# Redesigning a nanobody against an MmcQ/YjbR family protein

The target is a putative DNA-binding protein of the MmcQ/YjbR family, from the Bacteroidota/Chlorobiota group.

Target sequence: MSVEEIQNICRQLPTVTEDIKWGHDLVFSVGEKMFCVVGLDQSPTTASFKVRDDEFEEISNSPGFKPAPYVARYKWVLIEDVNKMKKADWEKYLLQSYELVKNKLPLKVRK

Starting nanobody, numbered sequentially along the chain: EVQLVESGGGLVQAGGSLRLSCVASGIDDDLIFMAWYRQPPGNERDWVATIPGDRTSYADSVKGRFTVSRDNAKNTLYLQMNSLEPEDTATYYCWDPMLAIWGQGTLVTVSS

Predicted starting complex, target first:
């Protein structure tokens, strides 16, 4: 999975913007809210994205994943090498992160 | 229910210093990922500085003059501004990129 392939997936989503933030991260947003962050200065390339509350613990403890530093409280995970996940899974998780961020799932209902 | 409140702005003469604070309430974590932006009069908001853990970044226009720091025990982000110039006149905001929320801002005016 390349950065270009991640870009292609994100660009197909409605109203997505992309920007380099703080000098080194490629950030995809819907509105002004981030849903995917690619660590361009990392080797291998990393990425972070939001997951559902009910899958956060399992995914973040999976091999090659960890809670995203500084933003795990928002249920973001980091994949340590973007090549460790298949394209089909990228399409699923990027769409899921986009929708979670766009819709701001009604956390009050779930809590 | 995260709220961001900036303070520390005021009138200062060129060459002077100010320290801004941004207090985050409603956060239980020790770590804060936040950024400083500024909006000069009649202009758009510009990025100033970001603290993502140990990877602090600064806009070129403020590098070497401004320093960010944080106090995790108080959920407070600081912006130390030295060698202020009239071009630094702006309303300064802290911003949480995860929630896309802004504080109300604190005005800094640098006079010649």
């Amino acid at each position: 999975m390349s950065v270009e392939e991640i870009q292609n997936i994100c660009r197909q989503l409605p109203t997505v913007t992309e920007d380099i933030k703080w000098g080194h991260d490629l950030v995809f947003s819907v509105g002004e809210k981030m849903f995917c962050v690619v660590g361009l200065d990392q080797s291998p390339t990393t990425a972070s994205f939001k997951v559902r509350d009910d899958e956060f613990e399992e995914i973040s403890n999976s091999p090659g994943f960890k809670p995203a530093p500084y933003v795990a409280r928002y249920k973001w995970v980091l994949i340590e090498d973007v090549n460790k996940m298949k394209k089909a899974d990228w399409e699923k998780y990027l769409l899921q992160s986009y929708e979670l961020v766009k819709n701001k799932l009604p956390l009050k209902v779930r809590k | 229910e995260v709220q961001l409140v900036e303070s520390g702005g005021g009138l200062v003469q060129a060459g002077g210093s100010l320290r801004l604070s941004c207090v985050a309430s409603g956060i239980d974590d020790d770590l804060i990922f936040m950024a400083w932006y500024r909006q000069p009069p009649g202009n758009e908001r510009d990025w100033v500085a970001t603290i993502p853990g140990d990877r602090t970044s600064y806009a070129d226009s403020v590098k070497g003059r401004f320093t960010v720091s944080r106090d995790n025990a108080k959920n407070t982000l600081y912006l130390q501004m030295n060698s202020l110039e009239p071009e630094d006149t702006a309303t300064y905001y802290c911003w949480d990129p995860m929630l896309a929320i802004w504080g109300q801002g604190t005005l800094v005016t640098v006079s010649s």

All structures and shifts in binding described here are computed, not measured.

## Round 1: I27D/D96R

With I27D/D96R, predicted binding is reduced, and the starting design remains the running best. Before the change, I27 in CDR1 rests against target R73, and D96 in CDR3 only grazes target Y74. The variant has no reliable placement on the target. Losing a nonpolar contact or reversing a charge could each be responsible.

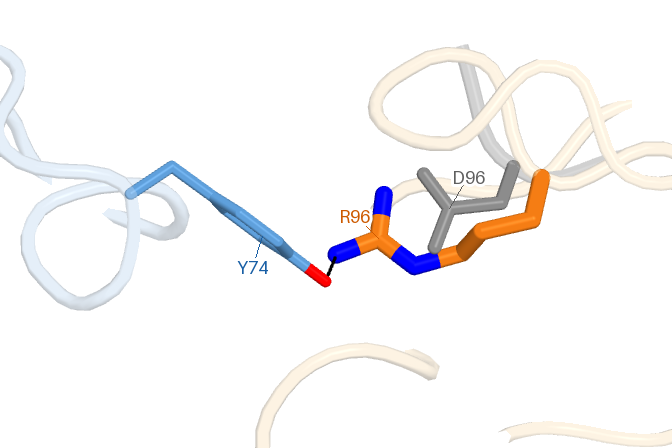
D96R near target Y74, with the old side chain in gray, the new one in orange and target residues in blue. Dashes in these pictures mark polar contacts in a single prediction; the discussion ignores those that don't recur across predictions.

## Round 2: L99D

L99D improves predicted binding and becomes the running best. The CDR3 leucine lies against Y74 in a target helix. Aspartate keeps that contact, hydrogen-bonds to the tyrosine and forms a salt bridge with neighboring R73, while binder P52 gains contact with target Y70. A carboxylate seems to suit this patch because it can engage polar groups that leucine cannot.

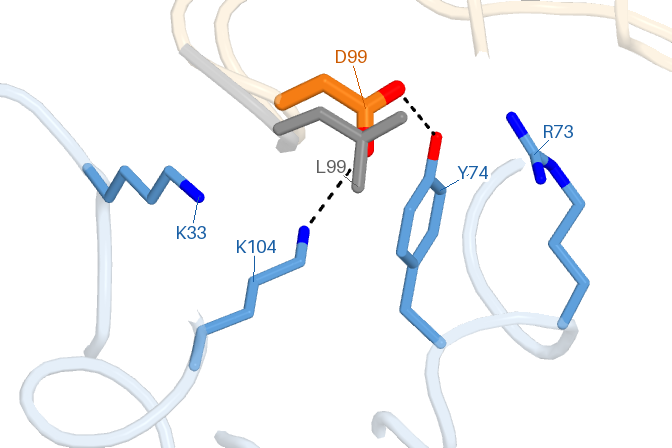
L99D with target K33, R73, Y74 and K104.

## Round 3: P52F

P52F is a far poorer predicted binder than the running best. The CDR2 proline sits against Y70 in a target loop, but with phenylalanine the model finds no convincing binding position. The larger ring may be hard to accommodate in this version of the nanobody.

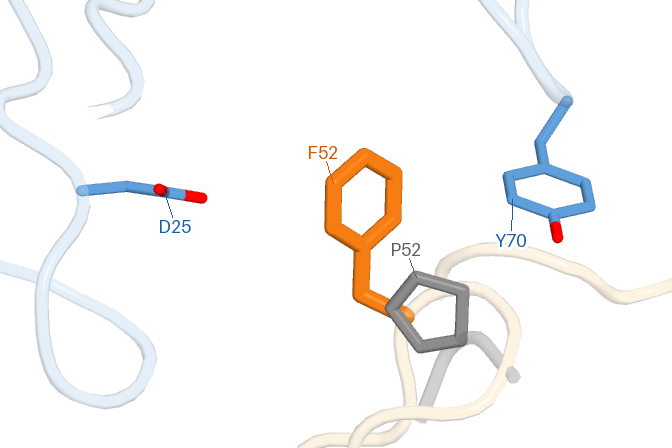
P52F with target D25 and Y70.

## Round 4: S57L

Predicted affinity falls with S57L. The CDR2 serine hydrogen-bonds to the backbone of target W22, whereas leucine leans on target H24, and binder R55 loses its hydrogen bond to that histidine. Binder D54 and W95 gain contacts with target Y70 and K21, respectively, but these apparently do not make up for the lost polar interactions.

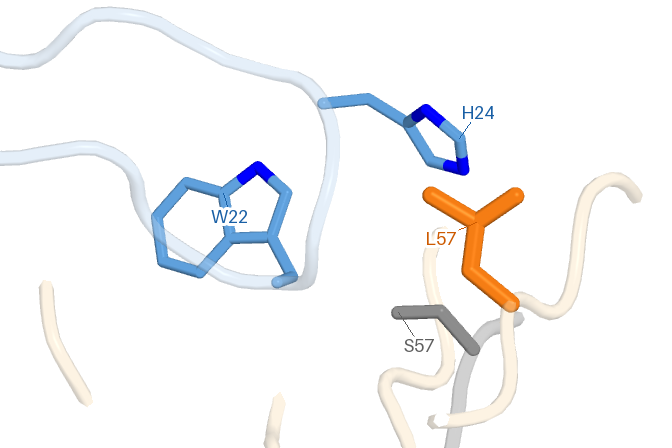
S57L with target W22 and H24.

## Round 5: P97W/D99Y

P97W/D99Y is predicted to destabilize the complex greatly. In CDR3, P97 nestles against target W22 and M34, and D99 pairs with target R73 and Y74. The variant has no dependable docked arrangement. Tryptophan may crowd the first site, and tyrosine gives up the charge at the second, but their effects cannot be separated.

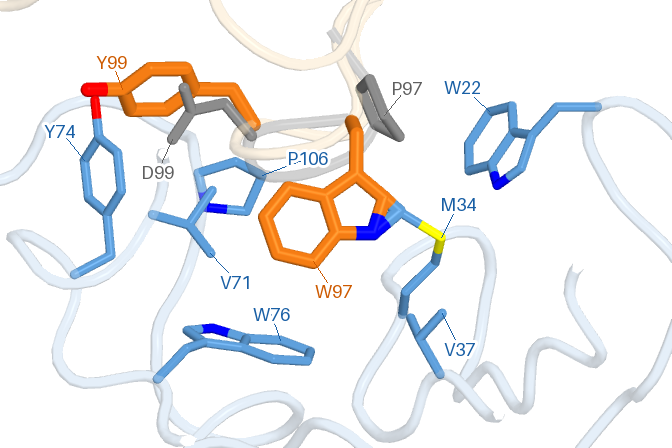
P97W/D99Y with target residues including W22, M34, Y74 and W76.

## Round 6: P52H

P52H scores below the running best. Proline's contact with target Y70 gives way to an uncertain placement of the whole nanobody. Histidine is smaller and more polar than phenylalanine, yet neither ring works as a lone replacement in this background.

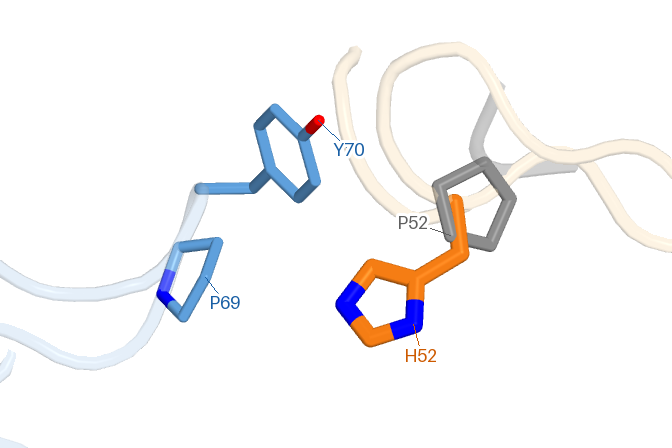
P52H with target P69 and Y70.

## Round 7: I27V/F33E

For I27V/F33E, predicted binding is sharply reduced. These CDR1 residues originally contact target R73 and W22, respectively, and the variant cannot be positioned reliably. Putting a charge where phenylalanine meets tryptophan is the more drastic substitution and the likelier cause, although it is not tested alone.

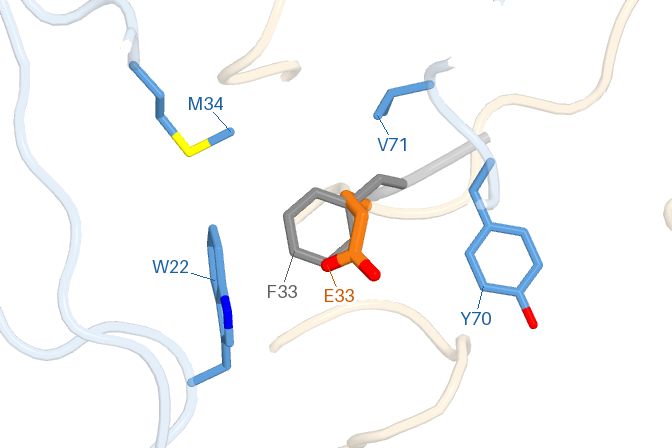
F33E with target W22, M34, Y70 and V71.

## Round 8: P97M

Predicted affinity falls steeply with P97M. Methionine could in principle preserve proline's nonpolar contact with target W22 and M34, but no credible complex emerges. Being hydrophobic is apparently not enough here, and a long, flexible side chain may fit poorly.

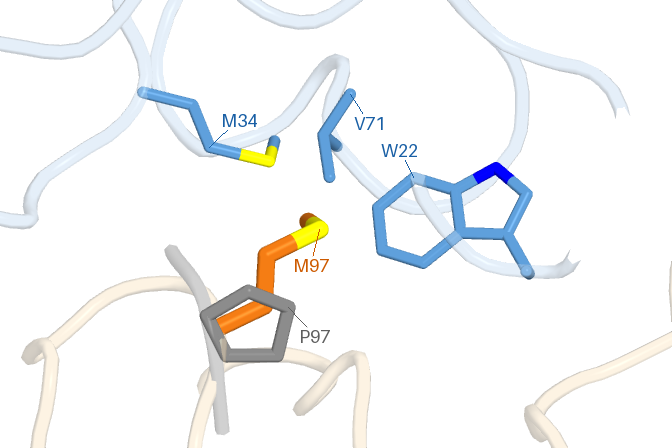
P97M with target W22, M34 and V71.

## Round 9: D29R

D29R makes a poorer predicted binder. The CDR1 aspartate lies against target R73, so the change puts one positive charge beside another. Repulsion is a plausible explanation, though the new binding position is too uncertain to show it.

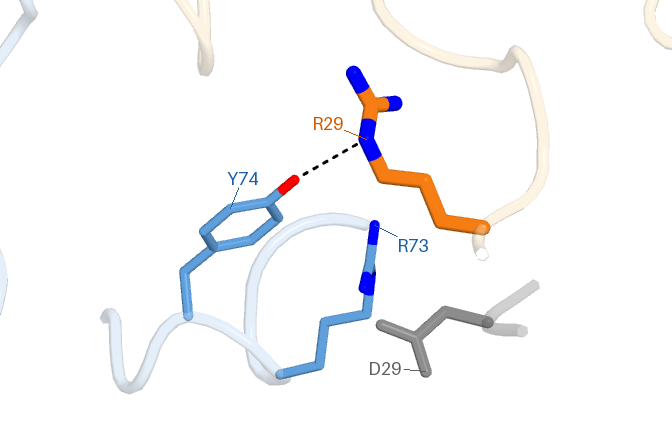
D29R with target R73 and Y74.

## Round 10: I27L/L31V

I27L/L31V leaves predicted binding about unchanged, and the running best stays. In CDR1, leucine 27 only brushes target R73 and Y74, where isoleucine rested on R73. The shorter valine 31 loses leucine's steady contact with target Y70. Since both contacts fade at little cost, they are probably peripheral.

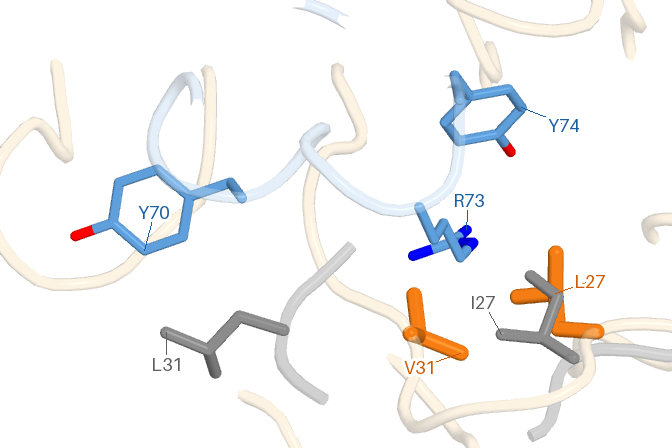
I27L/L31V with target Y70, R73 and Y74.

## Round 11: G53F/S57L

G53F/S57L scores about level with the running best and is not kept. In CDR2, glycine 53 hardly reaches target Y70, whereas phenylalanine contacts target V37, S48 and P69. Leucine 57 lies against target W22 and H24, replacing serine's hydrogen bond, and binder R55 again loses its bond to H24. Binder P52 shifts from target Y70 to W22, and binder D30 gains a salt bridge with target R73. Because S57L alone is unfavorable, G53F appears to compensate, perhaps through its added nonpolar surface.

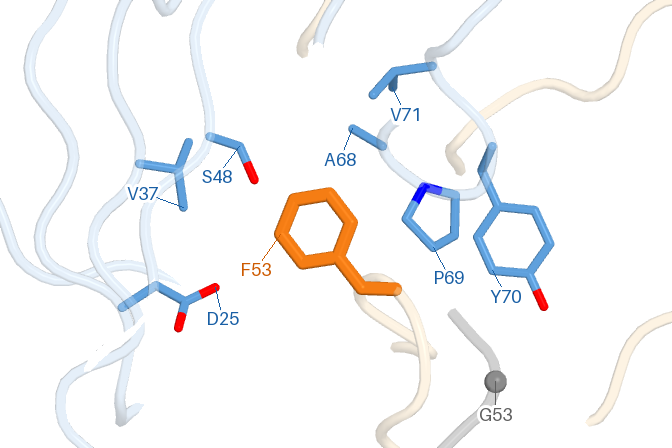
G53F with target residues including V37, S48, P69 and Y70, with the old binder laid onto the new pose.

## Round 12: P97G

With P97G, predicted binding is greatly reduced. Glycine removes the ring that touches target W22 and M34, and the nanobody has no well-defined position. Lost packing and a looser CDR3 backbone could both contribute. Shrinking this residue serves no better than lengthening it.

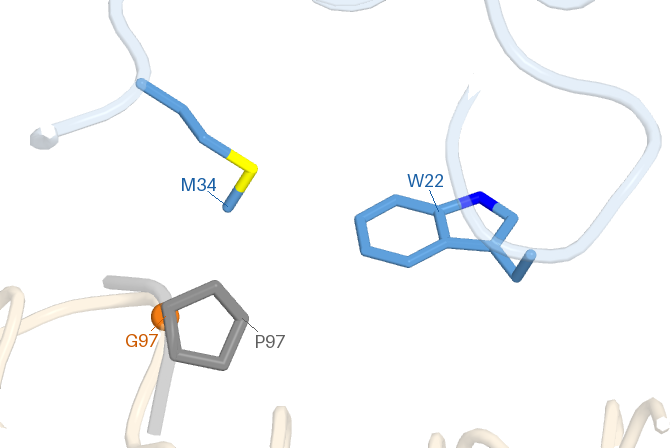
P97G with target W22 and M34.

## Round 13: P52F/P97V

P52F/P97V is a better predicted binder and becomes the running best, with D99 retained. Each new side chain keeps its proline's partners: F52 meets target Y70, and V97 meets target W22 and M34. Binder I32 gains contact with target Y70, and binder D29 hydrogen-bonds to target Y74. Meanwhile, binder D99 lets go of Y74, and binder R55 loses its salt bridge with target D25.

P52F alone is strongly unfavorable, so its effect depends on residue 97. Compact valine may preserve proline's packing while letting the loops adjust around F52. P97V is never tested alone, however, so the gain belongs to the pair.

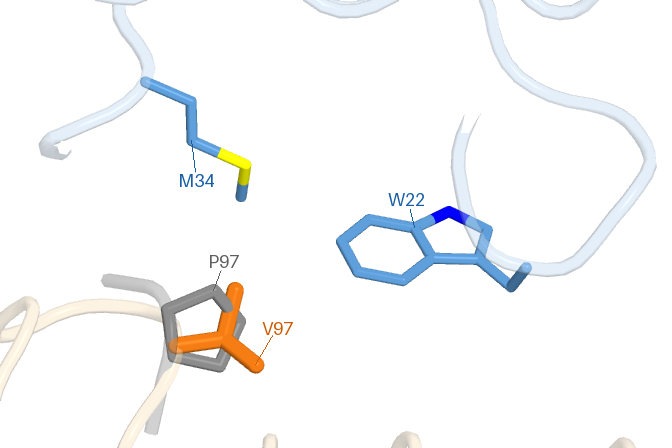
P97V with target W22 and M34.

## Round 14: S57D

Predicted affinity rises greatly with S57D, which joins the running best. By now, serine 57 makes only glancing contact with target W22. Aspartate instead hydrogen-bonds to H24 on a target strand. A short hydrogen-bond acceptor seems to suit this histidine, which leucine could only lean against.

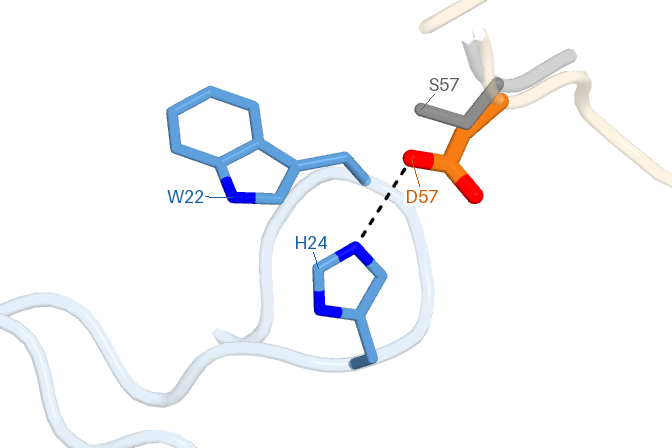
S57D with target W22 and H24.

## Round 15: T50I/W95M

T50I/W95M scores below the running best. In CDR2, isoleucine 50 keeps threonine's contact with target W22, but in CDR3, methionine 95 fails to hold tryptophan's contact with target E32. Binder R55 also leaves target H24 and D41 for a salt bridge with D25. Either loss could matter, and neither substitution is isolated.

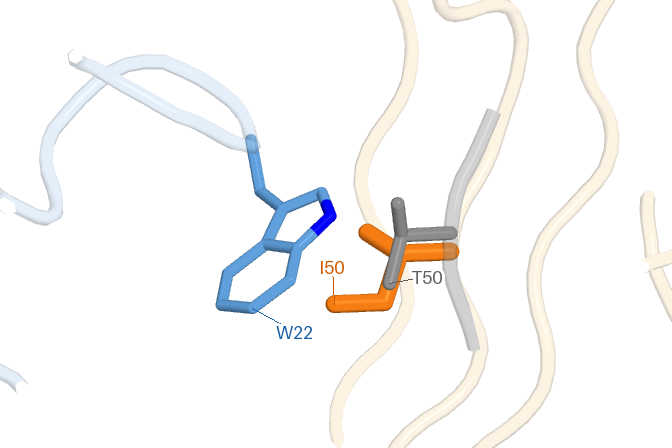
T50I with target W22.

## Round 16: D57V/A100S

D57V/A100S is predicted to destabilize the complex severely. Valine cannot make the hydrogen bond from binder D57 to target H24, and serine adds a hydroxyl where A100 in CDR3 fits against target E32 and K33. No trustworthy bound structure results. Losing the aspartate probably contributes, while the cost of serine is unknown.

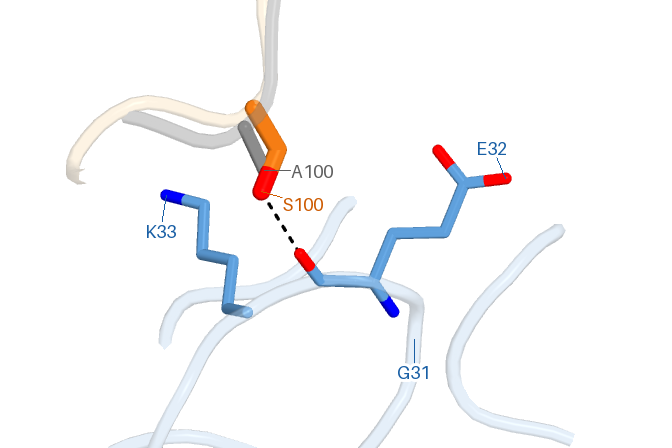
A100S with target G31, E32 and K33.

## Round 17: D57S/A100G

D57S/A100G is a much poorer predicted binder. It removes the carboxylate that bonds to target H24 and the methyl group that touches target E32 and K33, leaving the placement unresolved. Reversing S57D is expected to be costly in itself, so this round does not establish that alanine is essential.

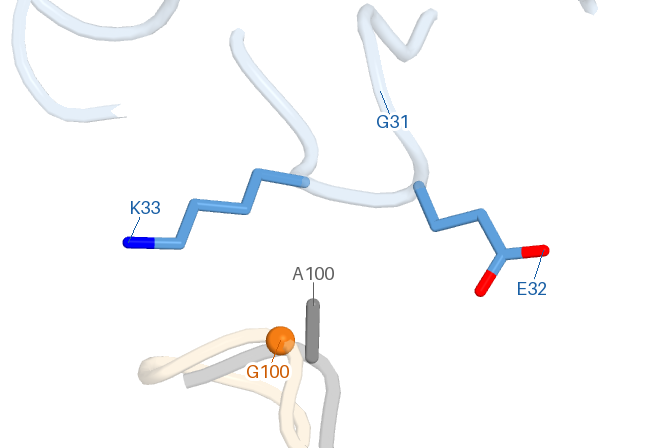
A100G with target G31, E32 and K33.

## Round 18: I32P

I32P improves predicted binding and is carried into the running best. The CDR1 isoleucine contacts target Y70, while proline reaches Y70, V71 and Y74. Binder D29 regains a salt bridge with target R73, binder D30 makes a backbone hydrogen bond to that arginine, and binder D99 recovers its hydrogen bond to target Y74. Proline may hold CDR1 in a shape that fits the target's loop and adjoining helix.

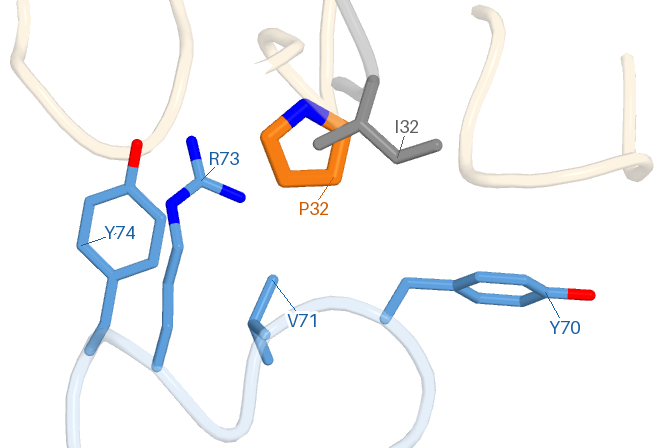
I32P with target Y70, V71, R73 and Y74.

## Round 19: M98F

With M98F, predicted affinity falls sharply. The CDR3 methionine lies among target V71, Y74 and W76. Phenylalanine keeps these partners and adds M34, but binder P32 loses target Y70, V71 and Y74 and moves to R73. The rigid ring appears to displace CDR1, so a side chain that touches more of the target can still make a poorer overall fit.

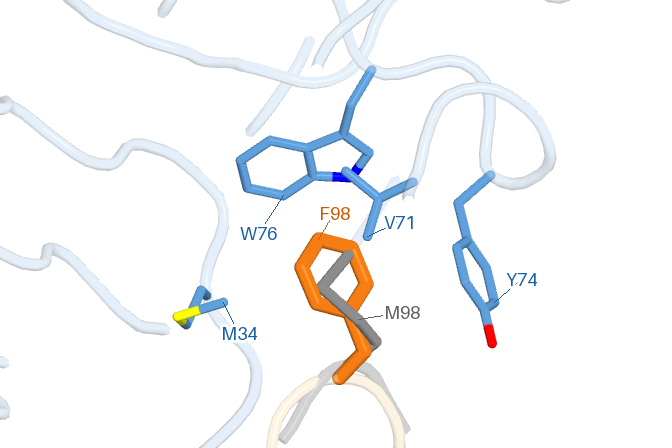
M98F with target M34, V71, Y74 and W76.

## The resulting design

The best design overall comes from round 18 and carries I32P/P52F/S57D/P97V/L99D. It is a far better predicted binder than the starting nanobody, and its interface is modelled with confidence.

Final sequence: EVQLVESGGGLVQAGGSLRLSCVASGIDDDLPFMAWYRQPPGNERDWVATIFGDRTDYADSVKGRFTVSRDNAKNTLYLQMNSLEPEDTATYYCWDVMDAIWGQGTLVTVSS

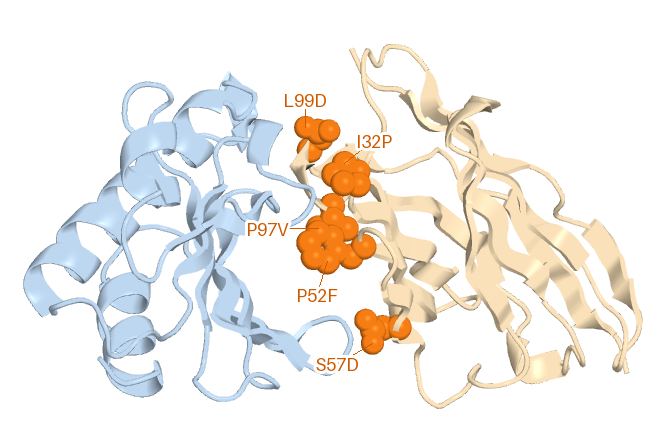
The final complex, with the target in pale blue, the binder in pale orange and the side chains that differ from the start as orange spheres.

## What this target wants from a binder

The predictions favor closely fitted nonpolar side chains at the center of the interface. Target W22 is met by binder F33, framework W47 and V97, with F33 and V97 also covering target M34. Position 97 appears to need a compact residue such as proline or valine. Around target Y70, V71, Y74 and W76, the favored binder residues are a rigid proline at 32, a flexible methionine at 98 and, when V97 accompanies it, phenylalanine at 52.

Polar partners are favored around this center. Binder D57 hydrogen-bonds to target H24, alongside binder R55, which also pairs with target D41. Binder D29 and D99 offer carboxylates to target R73 and Y74, respectively. Binder W95 and A100 cover the edge at target E32 and K33, though their individual importance is unresolved.

The predictions argue against positive charge at binder position 29, loss of the aspartate at 57, glycine or long side chains at 97, phenylalanine at 98, and an aromatic ring at 52 while P97 remains. Less certainly, they also disfavor a negative charge at 33. Above all, they favor side chains that add contact without dislodging their neighbors.